Designing a minibinder against an Acidobacteriota acyl-CoA thioesterase

The target is an acyl-CoA thioesterase from an Acidobacteriota bacterium.

Target sequence: MRRAVTAVRVRYPEVDRMGVVHHTHFFVWFEIGRTELLRHLGCTYAELEEQGIFMPVVEVFCRYRSPARYDELLEVETALQEVSISRVAFSYHLRRTGSDRVLAEGRTVHATVNRGGEVIRLPVTYRDLLSRP

Starting binder: RLEVLYRAGPPGPRVAVRLDDEPAQTATLDGRPVVLRFTHYEVTVSPDELRVRALSPRAGIDLADARALFERLR

Co-folded model of the target and the binder:
Amino acid sequence: MRRAVTAVRVRYPEVDRMGVVHHTHFFVWFEIGRTELLRHLGCTYAELEEQGIFMPVVEVFCRYRSPARYDELLEVETALQEVSISRVAFSYHLRRTGSDRVLAEGRTVHATVNRGGEVIRLPVTYRDLLSRP
Amino acid sequence: RLEVLYRAGPPGPRVAVRLDDEPAQTATLDGRPVVLRFTHYEVTVSPDELRVRALSPRAGIDLADARALFERLR
């Protein structure tokens, strides 16, 4: 399964005194989600990095629909959207636990690079592992 | 450090973006996405969307300390 749901709690006011949630805190929650998805697939960042494969974020996108509030329990649904020779992309949907309403949606694109930051091919074994239905 | 401030008041909707130690950039929002260019990043903003693209994989994107604020009119 190339999809996972991860729970996160809004730890303290991620809003200013005007009651607006900072958009980019969603990116931290997205990171938690993709890290957990890769762990479920047996392809952790730690293991990739031990083999000299690094996946920096080269593009991030977020669409904001509704704010999250302090002490809410949220779920981030993370899915692999694309696995290519040198790129991996994830999609994200953020919801409150028990609700189908999407608060935010997002996408990240990652390049595959070596320790020196040069783009490399993602080895076929990893491309196959991440592409499994 | 990315900071995005959306403002709605006169003379119309607009955005200010600051990234790291670079000078802030501002733009008017007229319904189309606005592209702002920084040394290592391209930032595209609209009223409800944000995209950041690194201009090389070396830059990477670390948005842990980023924030966006909306100024409400009343």

Every structure and every effect on binding described here is a computational prediction, not a measurement.

The first trial, I61V, is predicted to reduce binding. In its loop, binder I61 makes a backbone hydrogen bond with target V57 and packs against V57, V58 and E59. Valine, one carbon shorter, only grazes target P56. Binder P57 gains a contact with target V119, but that apparently cannot replace the lost anchor.

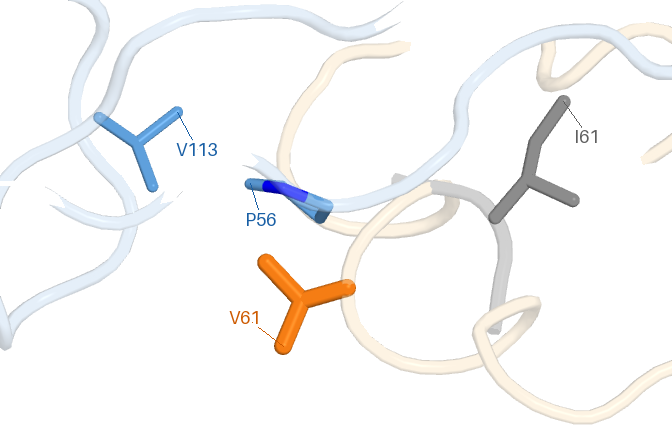
I61V near target P56 and V113, with the old binder laid onto the new pose, the old side chain gray, the new one orange and target residues blue. Here and below, any dashes link polar atoms that lie close in one sampled model; the discussion ignores those that don't recur across predictions.

The G60P variant is predicted to outperform the starting design. Glycine in this binder loop only brushes target P56 and V57, whereas proline packs against P56. Binder P57 also reaches target V119, and the backbone of binder A68 bonds to target H22. The ring probably stiffens the loop while adding nonpolar surface. G60P enters the working design.

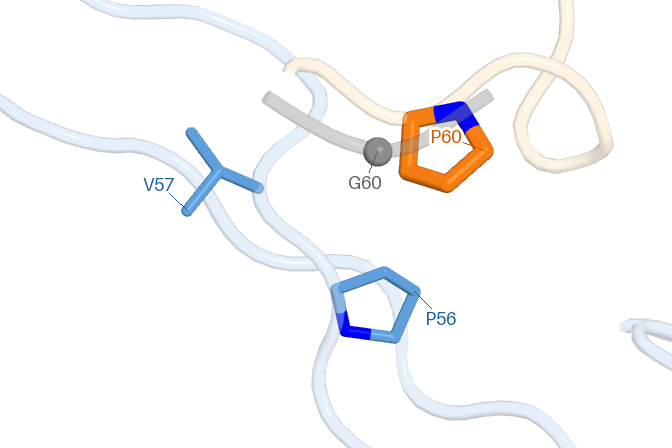
G60P with target P56 and V57.

T26E leaves the binder no more or less sticky in the prediction. Neither residue at this strand position makes steady contact with the target, and the loss of the bond from binder A68 to target H22 carries no evident cost. The working design keeps T26.

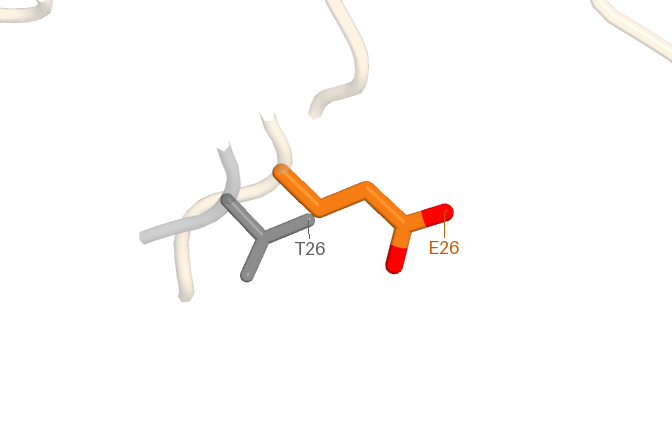
T26E, with no target residue close enough to draw.

Under P57I, predicted binding is essentially unaffected. Isoleucine lies against target V119 as the loop proline did, so either nonpolar side chain seems adequate. Binder A66 and R67 gain contacts with target F27 and T24, respectively, while the A68 bond to target H22 goes. Proline stays.

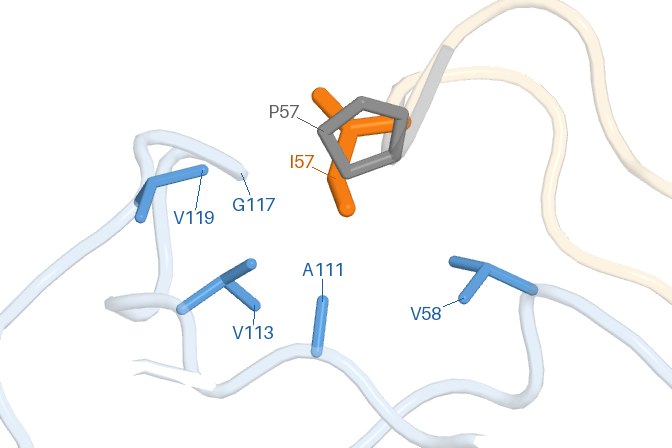
P57I with target V58, A111, V113, G117 and V119.

In this binder, A54F reduces predicted binding. Like alanine, phenylalanine at this strand position packs on target V58 and pairs with its backbone, but the pose shifts. Binder P57 and P60 lose their packing, and binder I61 trades its backbone bond with target V57 for one with G117. Despite new contacts elsewhere, the ring seems too bulky to leave the neighboring loop seated.

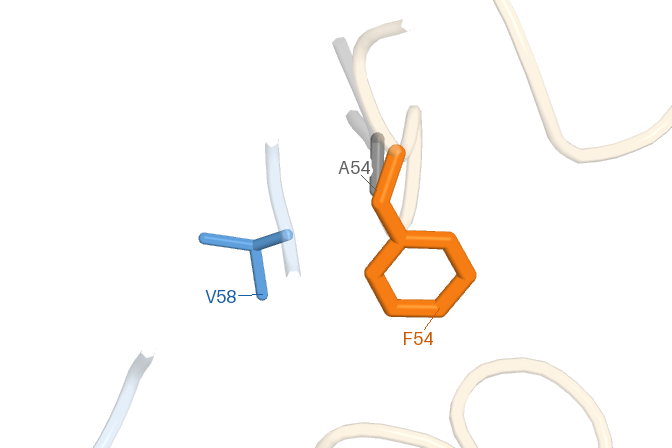
A54F with target V58.

The L50W variant is expected to underperform the working design. Binder L50, on the same strand, pairs with the backbone of target C62 and packs against F27 and Y64. Tryptophan keeps all of this and adds a hydrogen bond to Y64. The contacts don't explain the decline, though the large indole may fit awkwardly between the aromatic rings.

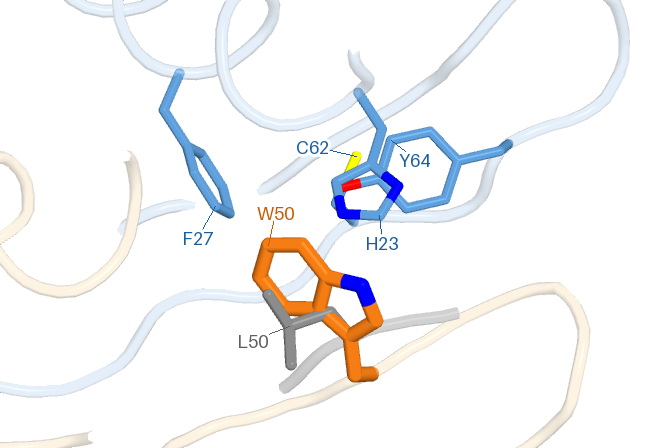
L50W with target H23, F27, C62 and Y64.

D48T makes the binder stickier in the prediction. Both residues, in the loop leading into that strand, form the same backbone hydrogen bond with target Y64, so no new contact accounts for the gain. Threonine favors an extended backbone and may help the strand begin in the proper shape. The working design now carries G60P and D48T.

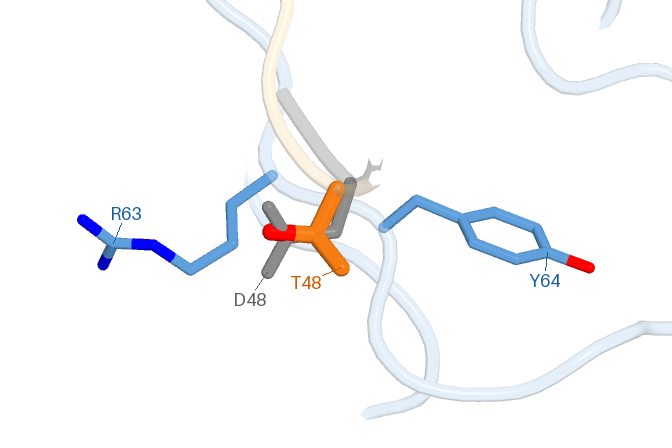
D48T with target R63 and Y64.

Under Y6M, computed binding is worse. Y6, on the binder's first strand, rests against target H23, while methionine finds no steady contact. A flexible chain seems a poor substitute for the flat ring.

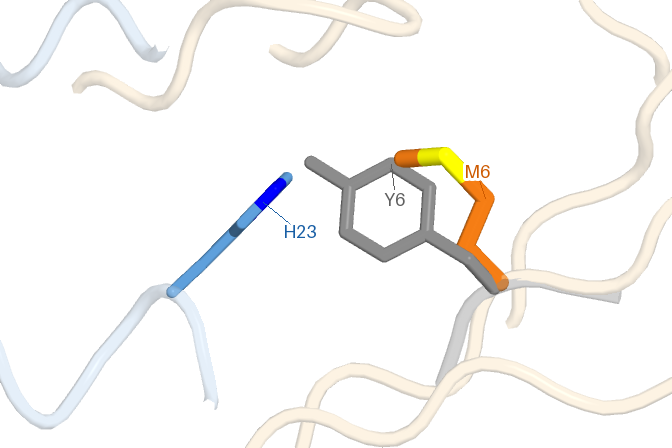
Y6M with target H23.

A68L is predicted to reduce binding sharply. Binder A68 sits on another contacting strand, its backbone hydrogen-bonded to target H22 and T24, and it packs against H23 and T24. With leucine, the binder cannot be placed with confidence. Most likely there is room for little more than a methyl group where the backbones come this close.

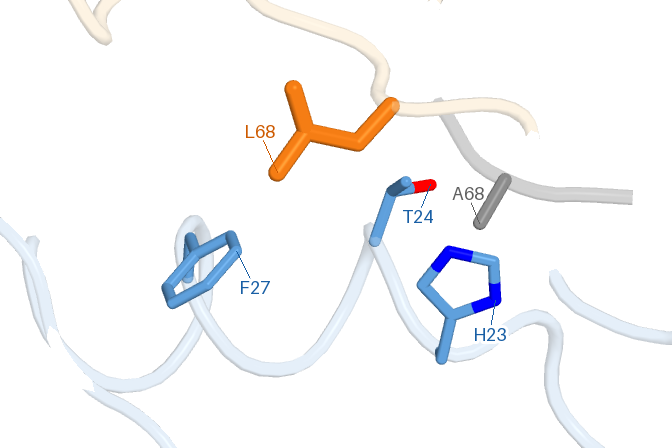
A68L with target H23, T24 and F27.

The S56D variant is predicted to fall far short of the working design. Neither residue at this binder loop position touches the target steadily, but nearby binder R58 loses a hydrogen bond to the backbone of target G116. The carboxylate might distract that arginine or reshape the loop, although one lost bond hardly explains so large a drop.

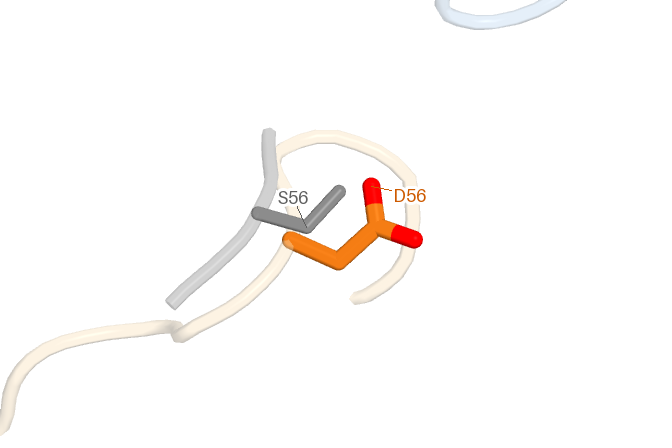
S56D, with no target residue near enough to show.

Y6F renders the binder less sticky in the model. Phenylalanine keeps the ring yet loses tyrosine's contact with target H23. Aromatic character alone therefore seems insufficient, and the hydroxyl may supply reach or help position the ring.

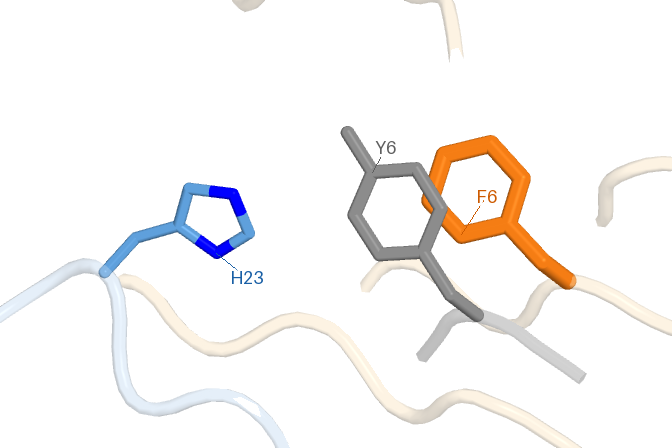
Y6F with target H23.

Under R51N, predicted binding is better. On its strand, binder R51 packs against target E59 and F61 and forms a salt bridge with E59. Asparagine gives up the bridge and F61, but hydrogen-bonds to E59 and still packs on it. Elsewhere, binder L2 meets target F27, binder R53 meets target E59, and binder R67 forms a salt bridge with target E14, while binder A68 loses its bond to target T24. The shorter side chain may let the whole interface settle more favorably. R51N joins G60P and D48T in the working design.

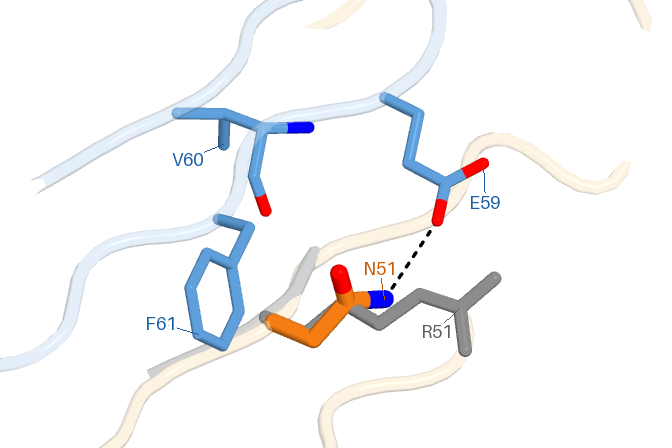
R51N with target E59, V60 and F61.

In this binder, Y6D greatly reduces predicted binding. Binder Y6 now packs against target Y64, and aspartate makes no steady contact. The pose shifts: binder R67 reaches target F27, but binder L2 leaves F27, L50 leaves Y64, and N51 loses its bond to target E59. Tyrosine appears to support a nonpolar cluster that a short, charged side chain cannot.

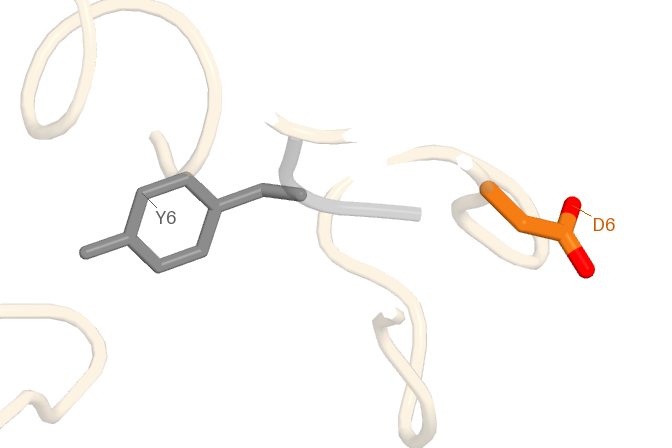
Y6D, with the old binder laid onto the new pose and no target residue close enough to draw.

The A54G variant is predicted to underperform the working design by a wide margin. Alanine packs on target V58 and pairs with its backbone, whereas glycine yields no reliable pose. Removing the methyl probably costs both the packing and some of the strand's rigidity.

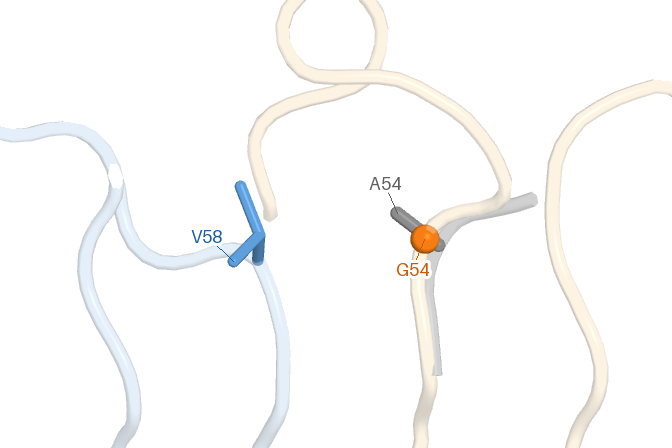
A54G with target V58.

A54L makes the binder far less sticky in the prediction. Leucine keeps both interactions with target V58, but the pose moves. Binder I61 loses its backbone bond with target V57, binder L2 leaves target F27, and binder Y6 slips from target Y64 to H23. With glycine and phenylalanine also faring worse, this site seems to need a side chain, but a very small one.

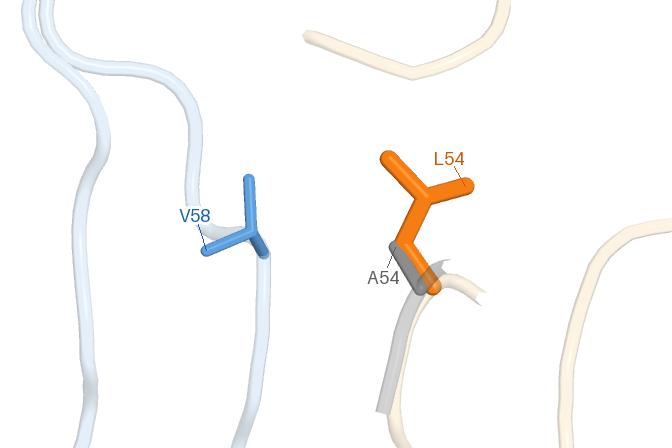
A54L with target V58.

Under Y6K, computed binding is much worse. Lysine does not hold tyrosine's contact with target Y64. Binder L2 and L50 come off target F27 and Y64, respectively, and the salt bridge from binder R67 to target E14 breaks. Either charge at position 6 thus appears to unsettle the cluster.

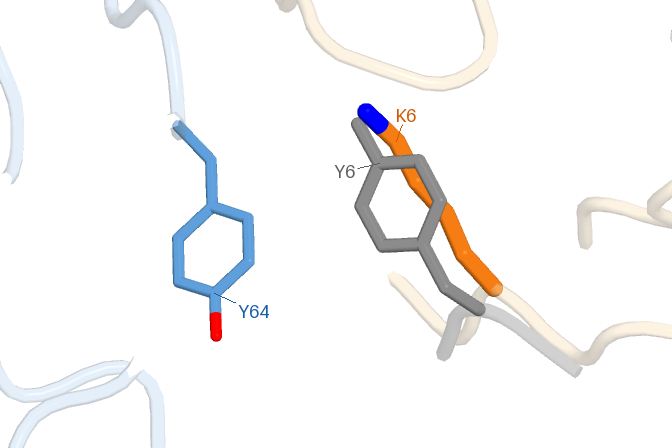
Y6K with target Y64.

F70L is predicted to reduce binding. In the working design, binder F70 pairs its strand backbone with target H22 and packs against F26 and Y64. Leucine merely skims H22, and binder Y6 and L50 also lose target Y64, while L2 loses F27. The phenyl ring probably helps hold these aromatic contacts together.

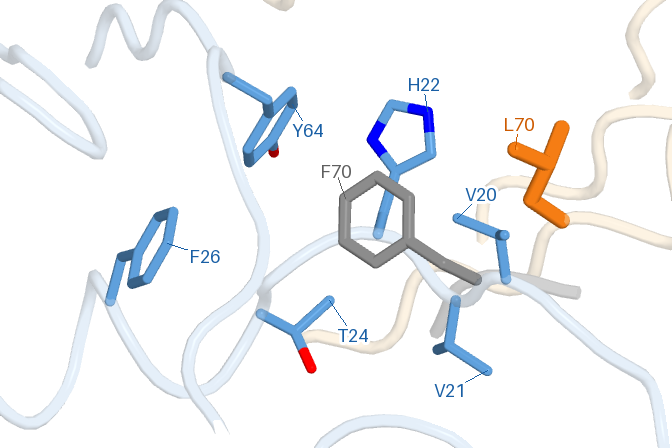
F70L with target V20, V21, H22, T24, F26 and Y64.

The R58Y variant is expected to underperform the working design. Arginine in this binder loop now makes only glancing contact with target G117 and E118, and tyrosine packs on both. However, binder R67 loses its salt bridge with target E14, and binder R72 its packing on target V20. The local gain may come at the expense of the fit farther away, so R58 stays.

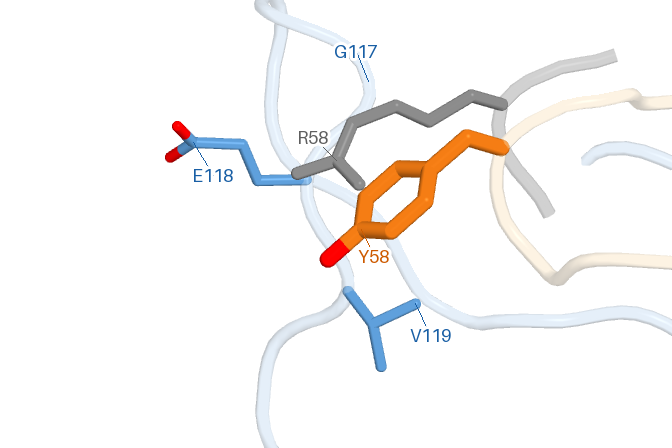
R58Y with target G117, E118 and V119.

The best design combines G60P, D48T and R51N. It is predicted to bind far better than the start, with a confidently modelled interface.

Final binder: RLEVLYRAGPPGPRVAVRLDDEPAQTATLDGRPVVLRFTHYEVTVSPTELNVRALSPRAPIDLADARALFERLR

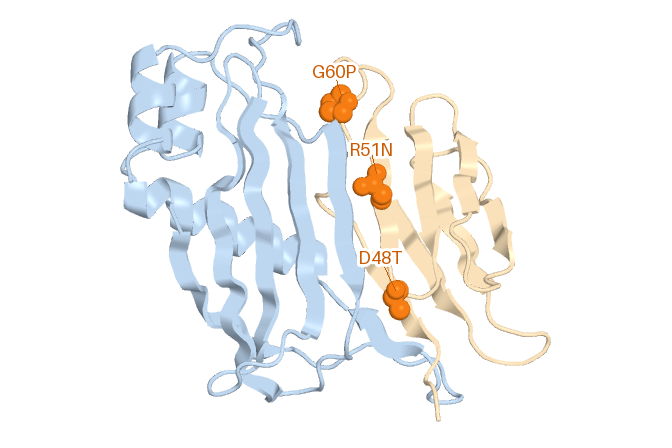
The whole final complex, with the target pale blue, the binder pale orange and side chains that differ from the start as orange spheres.

For this target, the predictions favor a binder that pairs backbones along two stretches. Binder T48, L50, V52 and A54 bond to target Y64, C62, V60 and V58, while binder A68, F70 and R72 bond to target T24, H22 and V20. Alanine is preferred at binder 54 and 68, where room appears scarce. Around target F26, F27 and Y64, the favored arrangement is a nonpolar cluster with binder tyrosine at 6, phenylalanine at 70 and leucine at 50. The loop over target P56 to E59 does best with proline at binder 60 and isoleucine at 61, and binder 57 accepts proline or isoleucine. Among polar positions, threonine is favored over aspartate at binder 48, and asparagine over arginine at 51, facing target E59.

The predictions argue against bulk at binder 54 or 68, glycine at 54, smaller side chains at 61 or 70, aspartate at 56, and replacing Y6, especially with a charge. They also disfavor tryptophan at 50 and tyrosine at 58, where an added local contact comes with weaker predicted binding overall.